Side-chain recognition between a minibinder and molybdopterin synthase

The target is the molybdopterin synthase catalytic subunit from Acinetobacter.

Target sequence: MNQNKTQLKQFKRVQNNPLLQEFFDDIQSFPECGGIAVFMGTVRNHHNGKQVKSLQYTAYVPLAEKLIRQIEIEVQKKFGVSYIRVVHRVGLLEIGEMAIIAICYAPHRKEAFAACEEAVERVKHEAPIWKLEFYMDGSSQHVEGCCIRTD

Starting binder sequence: SPPKELKEEIVEVFANVLLEEIKKGKIKYNSNYPNLKLLFKSEEDVKKLVEELKGKSREEKKEIIIEYILEKAGSIRELSVALKELLPIASQ

Structure prediction before any mutation:
């Protein structure tokens, strides 16, 4: 009976809770695809030589949702993949918690990996989501992806 | 179109945030902000914009800032990375 798989699980692209199990609910909805690529970005215990205690992610949520959706549309078209979705967490995250997950379904692994990589890179640089790092020495610093440094 | 509407929304948010930070005196030229360099290549650029805003209503200031942003950054990507750089400053 359940051969009607045209309705895909909907996700908020910016949220407090991880959706790991639900993120994979549609894995059988793409029988023409032999490649699934997944990226999970987690909170590391160090950054630029400092020991990290935790991260606070903040977002301008309405714009972040729309920008991530637009990135998904453009990446899907660019690489000819069947599905791409990126979800980013906000709030206070501890070491090892997942900050970002991306999943891509494509005919073959090469385009799946390429689309997944580009989607994540674009979201990290373009979406209005930023982080405040709290360090074990009690200090803190705003860090904008890999491109912005403070003096 | 959705991309055009998104660009307009980013510009609107950008202008509102930038105006408020200018009023607080928190916008200064800083060579360590590479994406805001699209708007300000020196402290003189900041001073010129601040001077142009003097004596204007809030709506007039916002229109001046919108026009300034659009003159300097033409794509959603350019706008997005610059706004992303500005938002942490505003949140302090």

All structures and binding effects described here are computed predictions, and none has been measured.

The first trial, V11->L/P88->F, gives a better predicted binder than the starting design. Binder position 11, in helix 1, makes no lasting contact with the target as either residue. In helix 5, P88 meets only the target's W130, whereas F88 also reaches H142 and C147, and the binder's K84 now lies against target A127, P128 and W130. A broad ring fitting an aromatic patch is the likelier source of the gain, though neither replacement is tested alone. Both are kept in the template, the best design so far, on which each new trial is built.

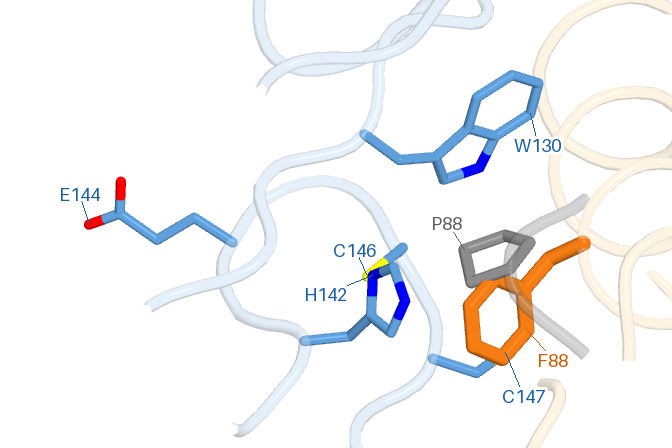
P88->F beside target W130, H142, E144, C146 and C147, with the old side chain gray, the new one orange and target residues blue. Only one of the repeated predictions is pictured each time, with dashes for its possible hydrogen bonds; a bond that most other predictions lack is treated as absent in the text.

N32->E/L87->S is predicted to weaken binding greatly. The binder's L87 spans the target's Y60 and W130, but serine keeps only W130, and nearby K84 loses touch with P128 and W130. E32, in a loop, merely grazes target I148. The small polar serine probably leaves this aromatic surface poorly covered.

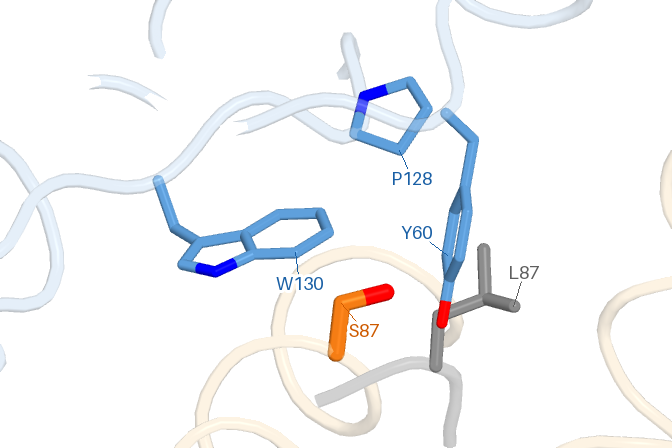
L87->S with target Y60, P128 and W130.

The trial L6->T/N32->R yields a much poorer predicted binder. In helix 1, L6 rests against K66 and Q70 of a target helix, where leucine can cover the carbon-rich stems of long polar side chains. The shorter threonine only brushes L67 and Q70, and R32 has little more than a glancing contact with target I148 and R149. Lost packing at position 6 is a plausible cause.

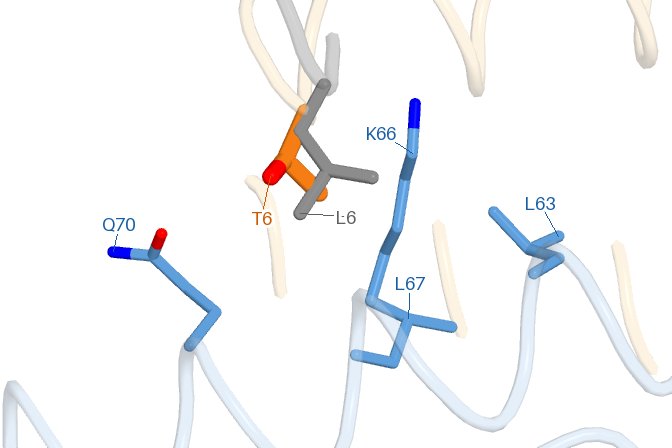
L6->T with target L63, K66, L67 and Q70.

K84->R/F88->M leaves predicted binding about the same, and the template stands. The binder's K84 donates hydrogen bonds to the target backbone at K124, A127 and I129. Arginine bonds to K124, H125 and A127, stays against P128 and W130, and adds a salt bridge to E144. Methionine at 88 still covers W130 and H142. Together the replacements seem to preserve the essentials, a long cationic donor and a large nonpolar neighbor.

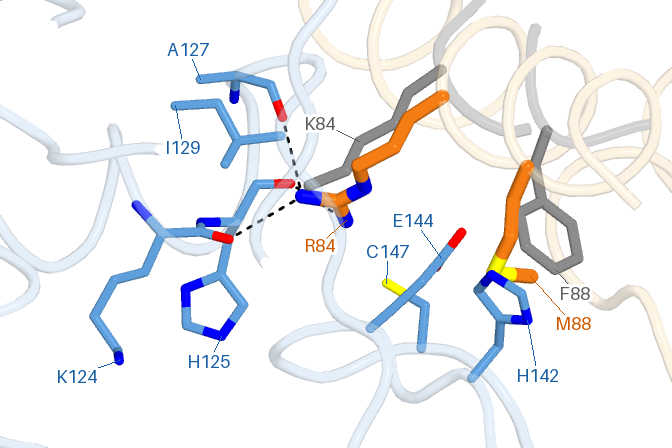
K84->R/F88->M with target K124, H125, A127, I129, H142 and E144.

At the same positions, K84->Q/F88->T is predicted to destabilize the complex severely. Glutamine makes the same backbone hydrogen bonds as arginine, but it has no charge and gives up contact with the target's P128 and W130. Threonine scarcely reaches W130 and leaves H142 uncovered. Hydrogen bonding at position 84 apparently cannot make up for the combined loss of charge and packing.

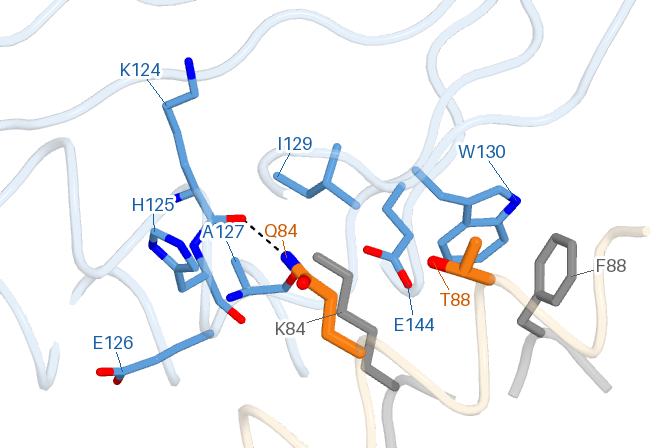
K84->Q/F88->T with target K124, H125, A127, I129 and W130.

E9->D/Y33->T makes a far poorer predicted binder. The binder's E9 forms a salt bridge with target K66 while lying along both K66 and L63. Aspartate, one methylene shorter, retains the salt bridge and loses the packing, which suggests that length matters as well as charge. Loop position 33 has no regular contact with the target before or after, but an effect on the binder's own fold cannot be excluded.

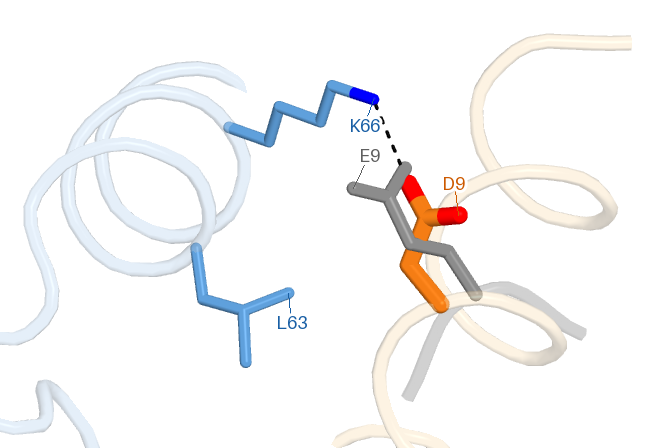
E9->D with target L63 and K66.

With P3->G/F88->Y, binding is predicted to weaken. Tyrosine keeps the target's W130 and H142 and trades C147 for I148, while binder position 3 skims target Q70 either way. These contacts do not clearly explain the decline. The added hydroxyl may be awkward to accommodate, or glycine may loosen the start of helix 1.

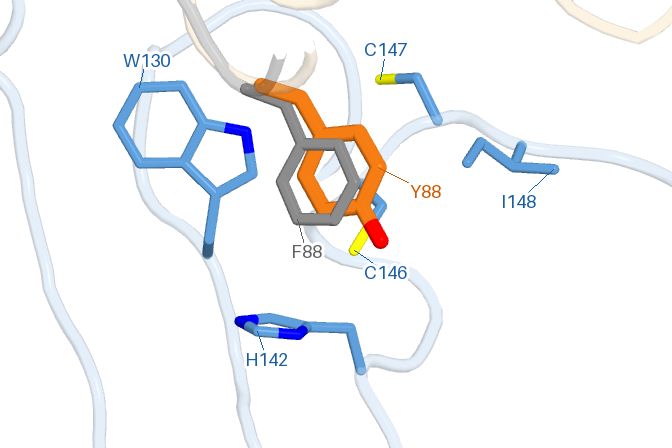
F88->Y with target W130, H142, C147 and I148.

A73->L/R77->A is predicted to strengthen binding. The binder's R77, in helix 5, makes a salt bridge with target E126 but also sits close to the like charge of target R122. Alanine gives up both interactions while still touching E126, and the binder's S80 gains contact with E126 too. Relief of repulsion may outweigh the lost salt bridge. L73 stays clear of the target, as A73 does, but could contribute indirectly. Both replacements join the template.

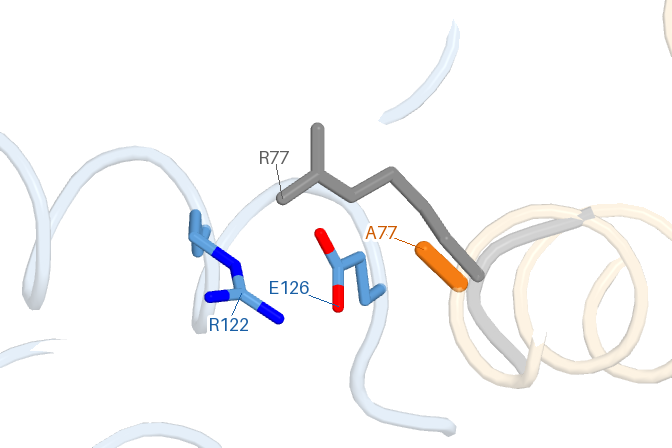
R77->A with target R122 and E126.

V13->I/K84->Y is predicted to weaken binding drastically, and no reliable placement of the binder emerges. In the template, V13 fits against the target's Y60 and L63, and K84 reaches the backbone around A127. A rigid, neutral ring is unlikely to reproduce lysine's bonding, although the extra bulk of isoleucine may also count.

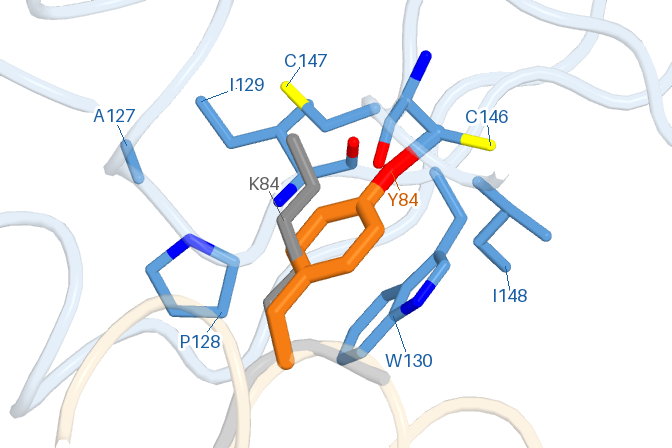
K84->Y with target A127, P128, I129 and W130.

S80->A/F88->A gives a much poorer predicted binder. Alanine at 80 retains serine's contacts with target L67 and E126. Alanine at 88 hardly reaches W130 and abandons H142 and E144, all of which F88 covers in the current template. The missing ring is the more evident loss.

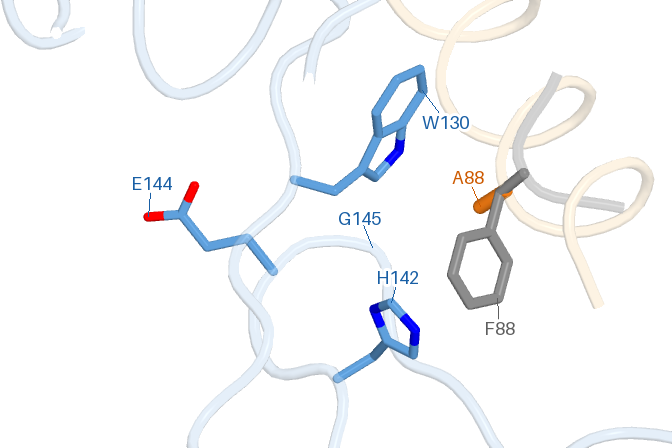
F88->A with target W130, H142, E144 and G145.

E21->A/F88->A is predicted to destabilize the complex markedly. Binder position 21 lies away from the interface as either residue, and A88 has only faint contact with target W130 and E144. A similar result with a different companion replacement strengthens the inference that position 88 needs bulk.

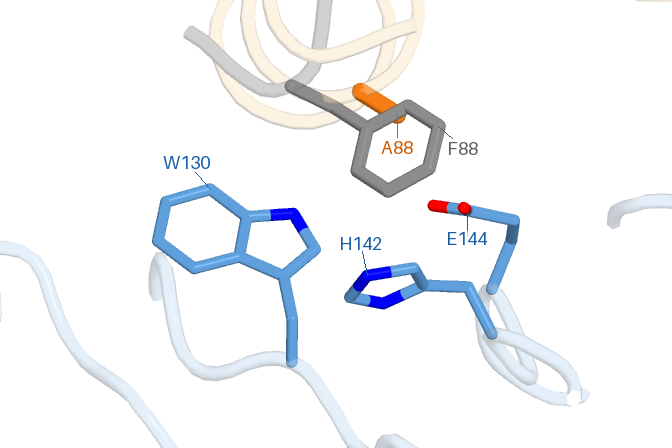
F88->A with target W130, H142 and E144.

The trial L6->F/K84->V produces a far poorer predicted binder, with no trustworthy bound arrangement. Valine has neither the reach nor the amino group with which K84 binds the target backbone. Phenylalanine may also be too large for the place L6 occupies among target K66, L67 and Q70. The two effects cannot be separated.

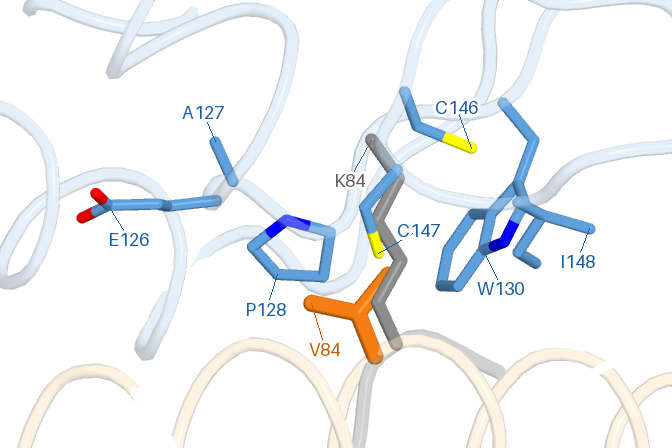
K84->V with target A127, P128 and W130.

L6->S/E85->G is predicted to weaken binding sharply. Serine retains only a trace of contact with target Q70, the binder shifts, and its E9 and V13 both come away from target L63. This fits a role for L6 in seating helix 1. Position 85 makes no persistent target contact as either residue, though glycine could make helix 5 less stable.

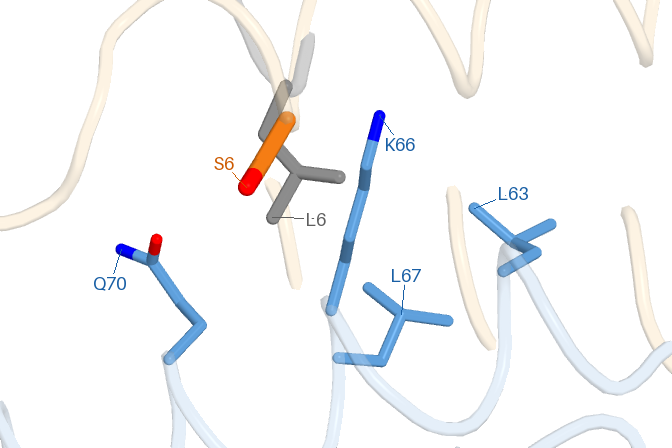
L6->S with target L63, K66, L67 and Q70.

For S80->D/K84->R, the predicted destabilization of the complex is large, and the binder's position becomes uncertain. Arginine at 84 is tolerated in the earlier trial with M88, so suspicion falls mainly on aspartate. Binder position 80 lies against the target's L67 and E126, where a carboxylate would face both a nonpolar side chain and a like charge.

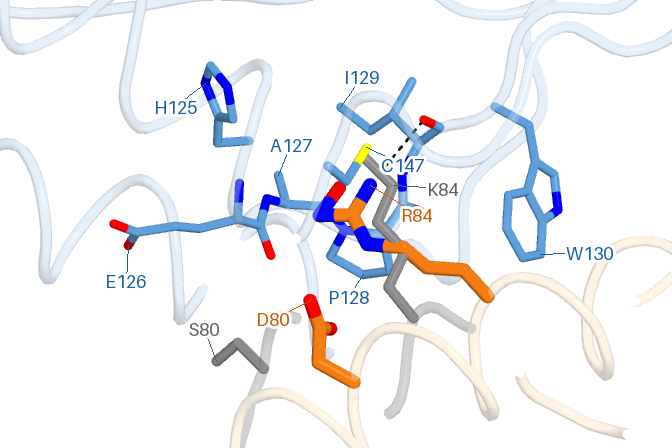
S80->D/K84->R with target H125, E126, A127, P128 and I129.

L83->M/E85->Q is a poorer predicted binder than the template. In helix 5, methionine makes fuller contact with target L63 than leucine does, and Q85 lightly touches target C146. The contacts offer no explanation for the decline, and show that touching more of the target need not help.

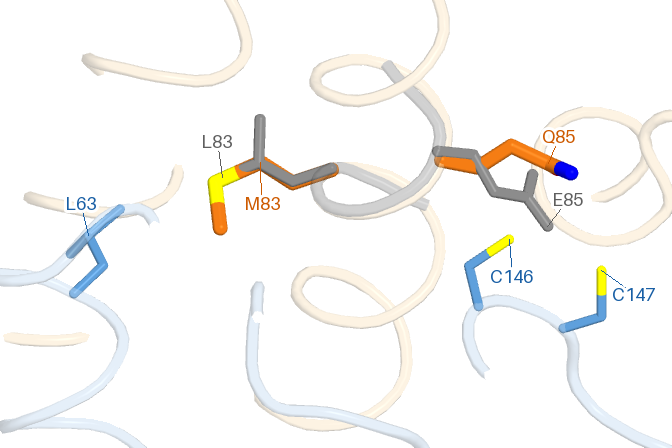
L83->M/E85->Q with target L63, C146 and C147.

L87->Y/F88->L is predicted to weaken binding. Tyrosine still spans the target's Y60 and W130, and leucine keeps W130 and H142 while exchanging E144 for C146 and I148. Elsewhere, the binder's L6 and S80 both lose contact with target L67. Moving the ring from position 88 to 87 may subtly disturb the fit of both helices.

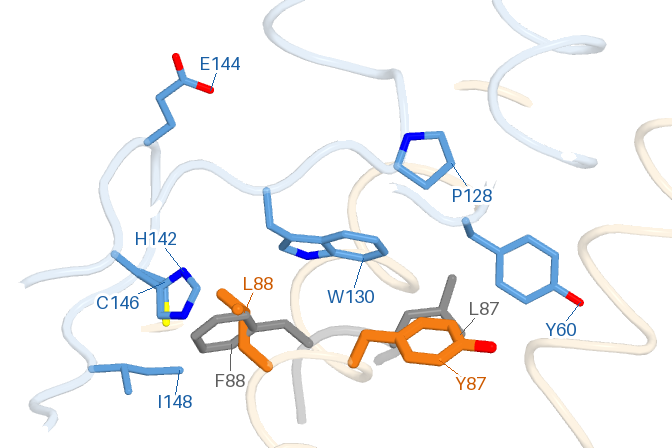
L87->Y/F88->L with target Y60, W130, H142, C146 and I148.

With V13->F/P34->A, the design becomes a much poorer predicted binder. Phenylalanine keeps the target's Y60 but loses L63, while the binder's E9 parts from L63 and its L6 from L67. A34, in helix 2, gains contact with target R149. The ring at 13 is probably too bulky to let helix 1 sit closely, though removing the proline may matter as well.

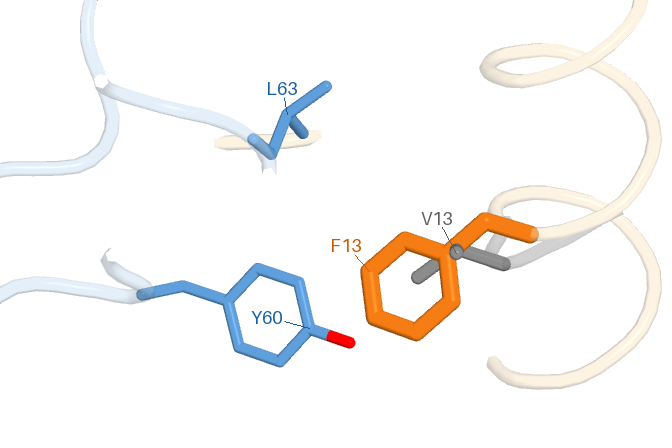
V13->F with target Y60 and L63.

E9->Q/L83->R is predicted to destabilize the complex strongly, leaving no dependable model of how it assembles. Glutamine preserves the length of the binder's E9 but cannot form its salt bridge to target K66. Arginine puts a charge where L83 borders the target's nonpolar L63. Either could be responsible.

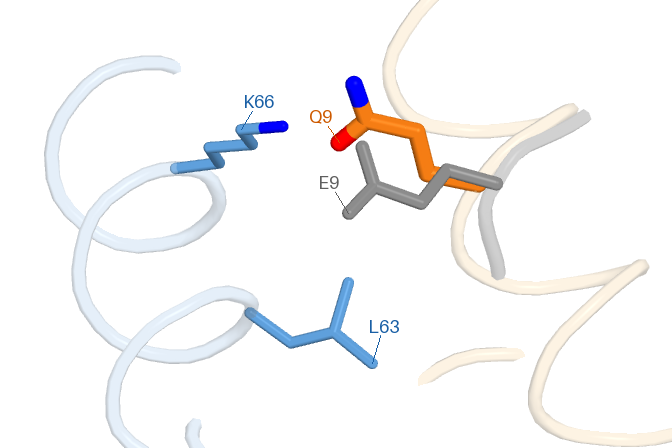
E9->Q with target L63 and K66, the variant laid onto the template's pose.

The best design overall carries V11->L/A73->L/R77->A/P88->F. It is a far better predicted binder than the starting design, and its interface is modelled with confidence.

Final binder sequence: SPPKELKEEILEVFANVLLEEIKKGKIKYNSNYPNLKLLFKSEEDVKKLVEELKGKSREEKKEIIIEYILEKLGSIAELSVALKELLFIASQ

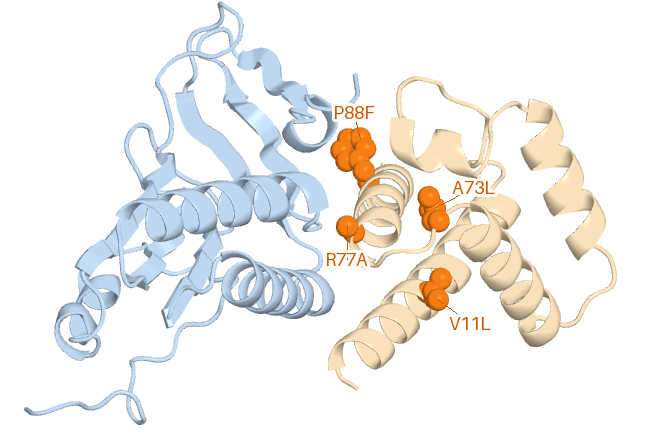
The final complex, with the target pale blue, the binder pale orange and the side chains that differ from the start as orange spheres.

The predictions favor an interface carried by binder helices 1 and 5, with the caution that every inference rests on paired replacements. In helix 1, they favor leucine at 6 against target K66, L67 and Q70, glutamate at 9 to pair with K66 and cover L63, and a compact valine at 13 against Y60 and L63. Designs with smaller or aromatic residues at 6, a shorter or neutral residue at 9, or a larger one at 13 all fare worse.

In helix 5, the predictions favor a long cationic donor at 84, lysine or possibly arginine, for the target backbone between K124 and I129. They favor leucine at 87 across target Y60 and W130, and phenylalanine at 88 over W130 and H142, with methionine a possible alternative. Small, uncharged residues suit positions 77 and 80 beside target E126. The features to avoid appear to be positive charge near target R122, an acid at 80, a charge at 83, a neutral residue at 84, and side chains at 87 or 88 too small to cover the target's aromatic surface.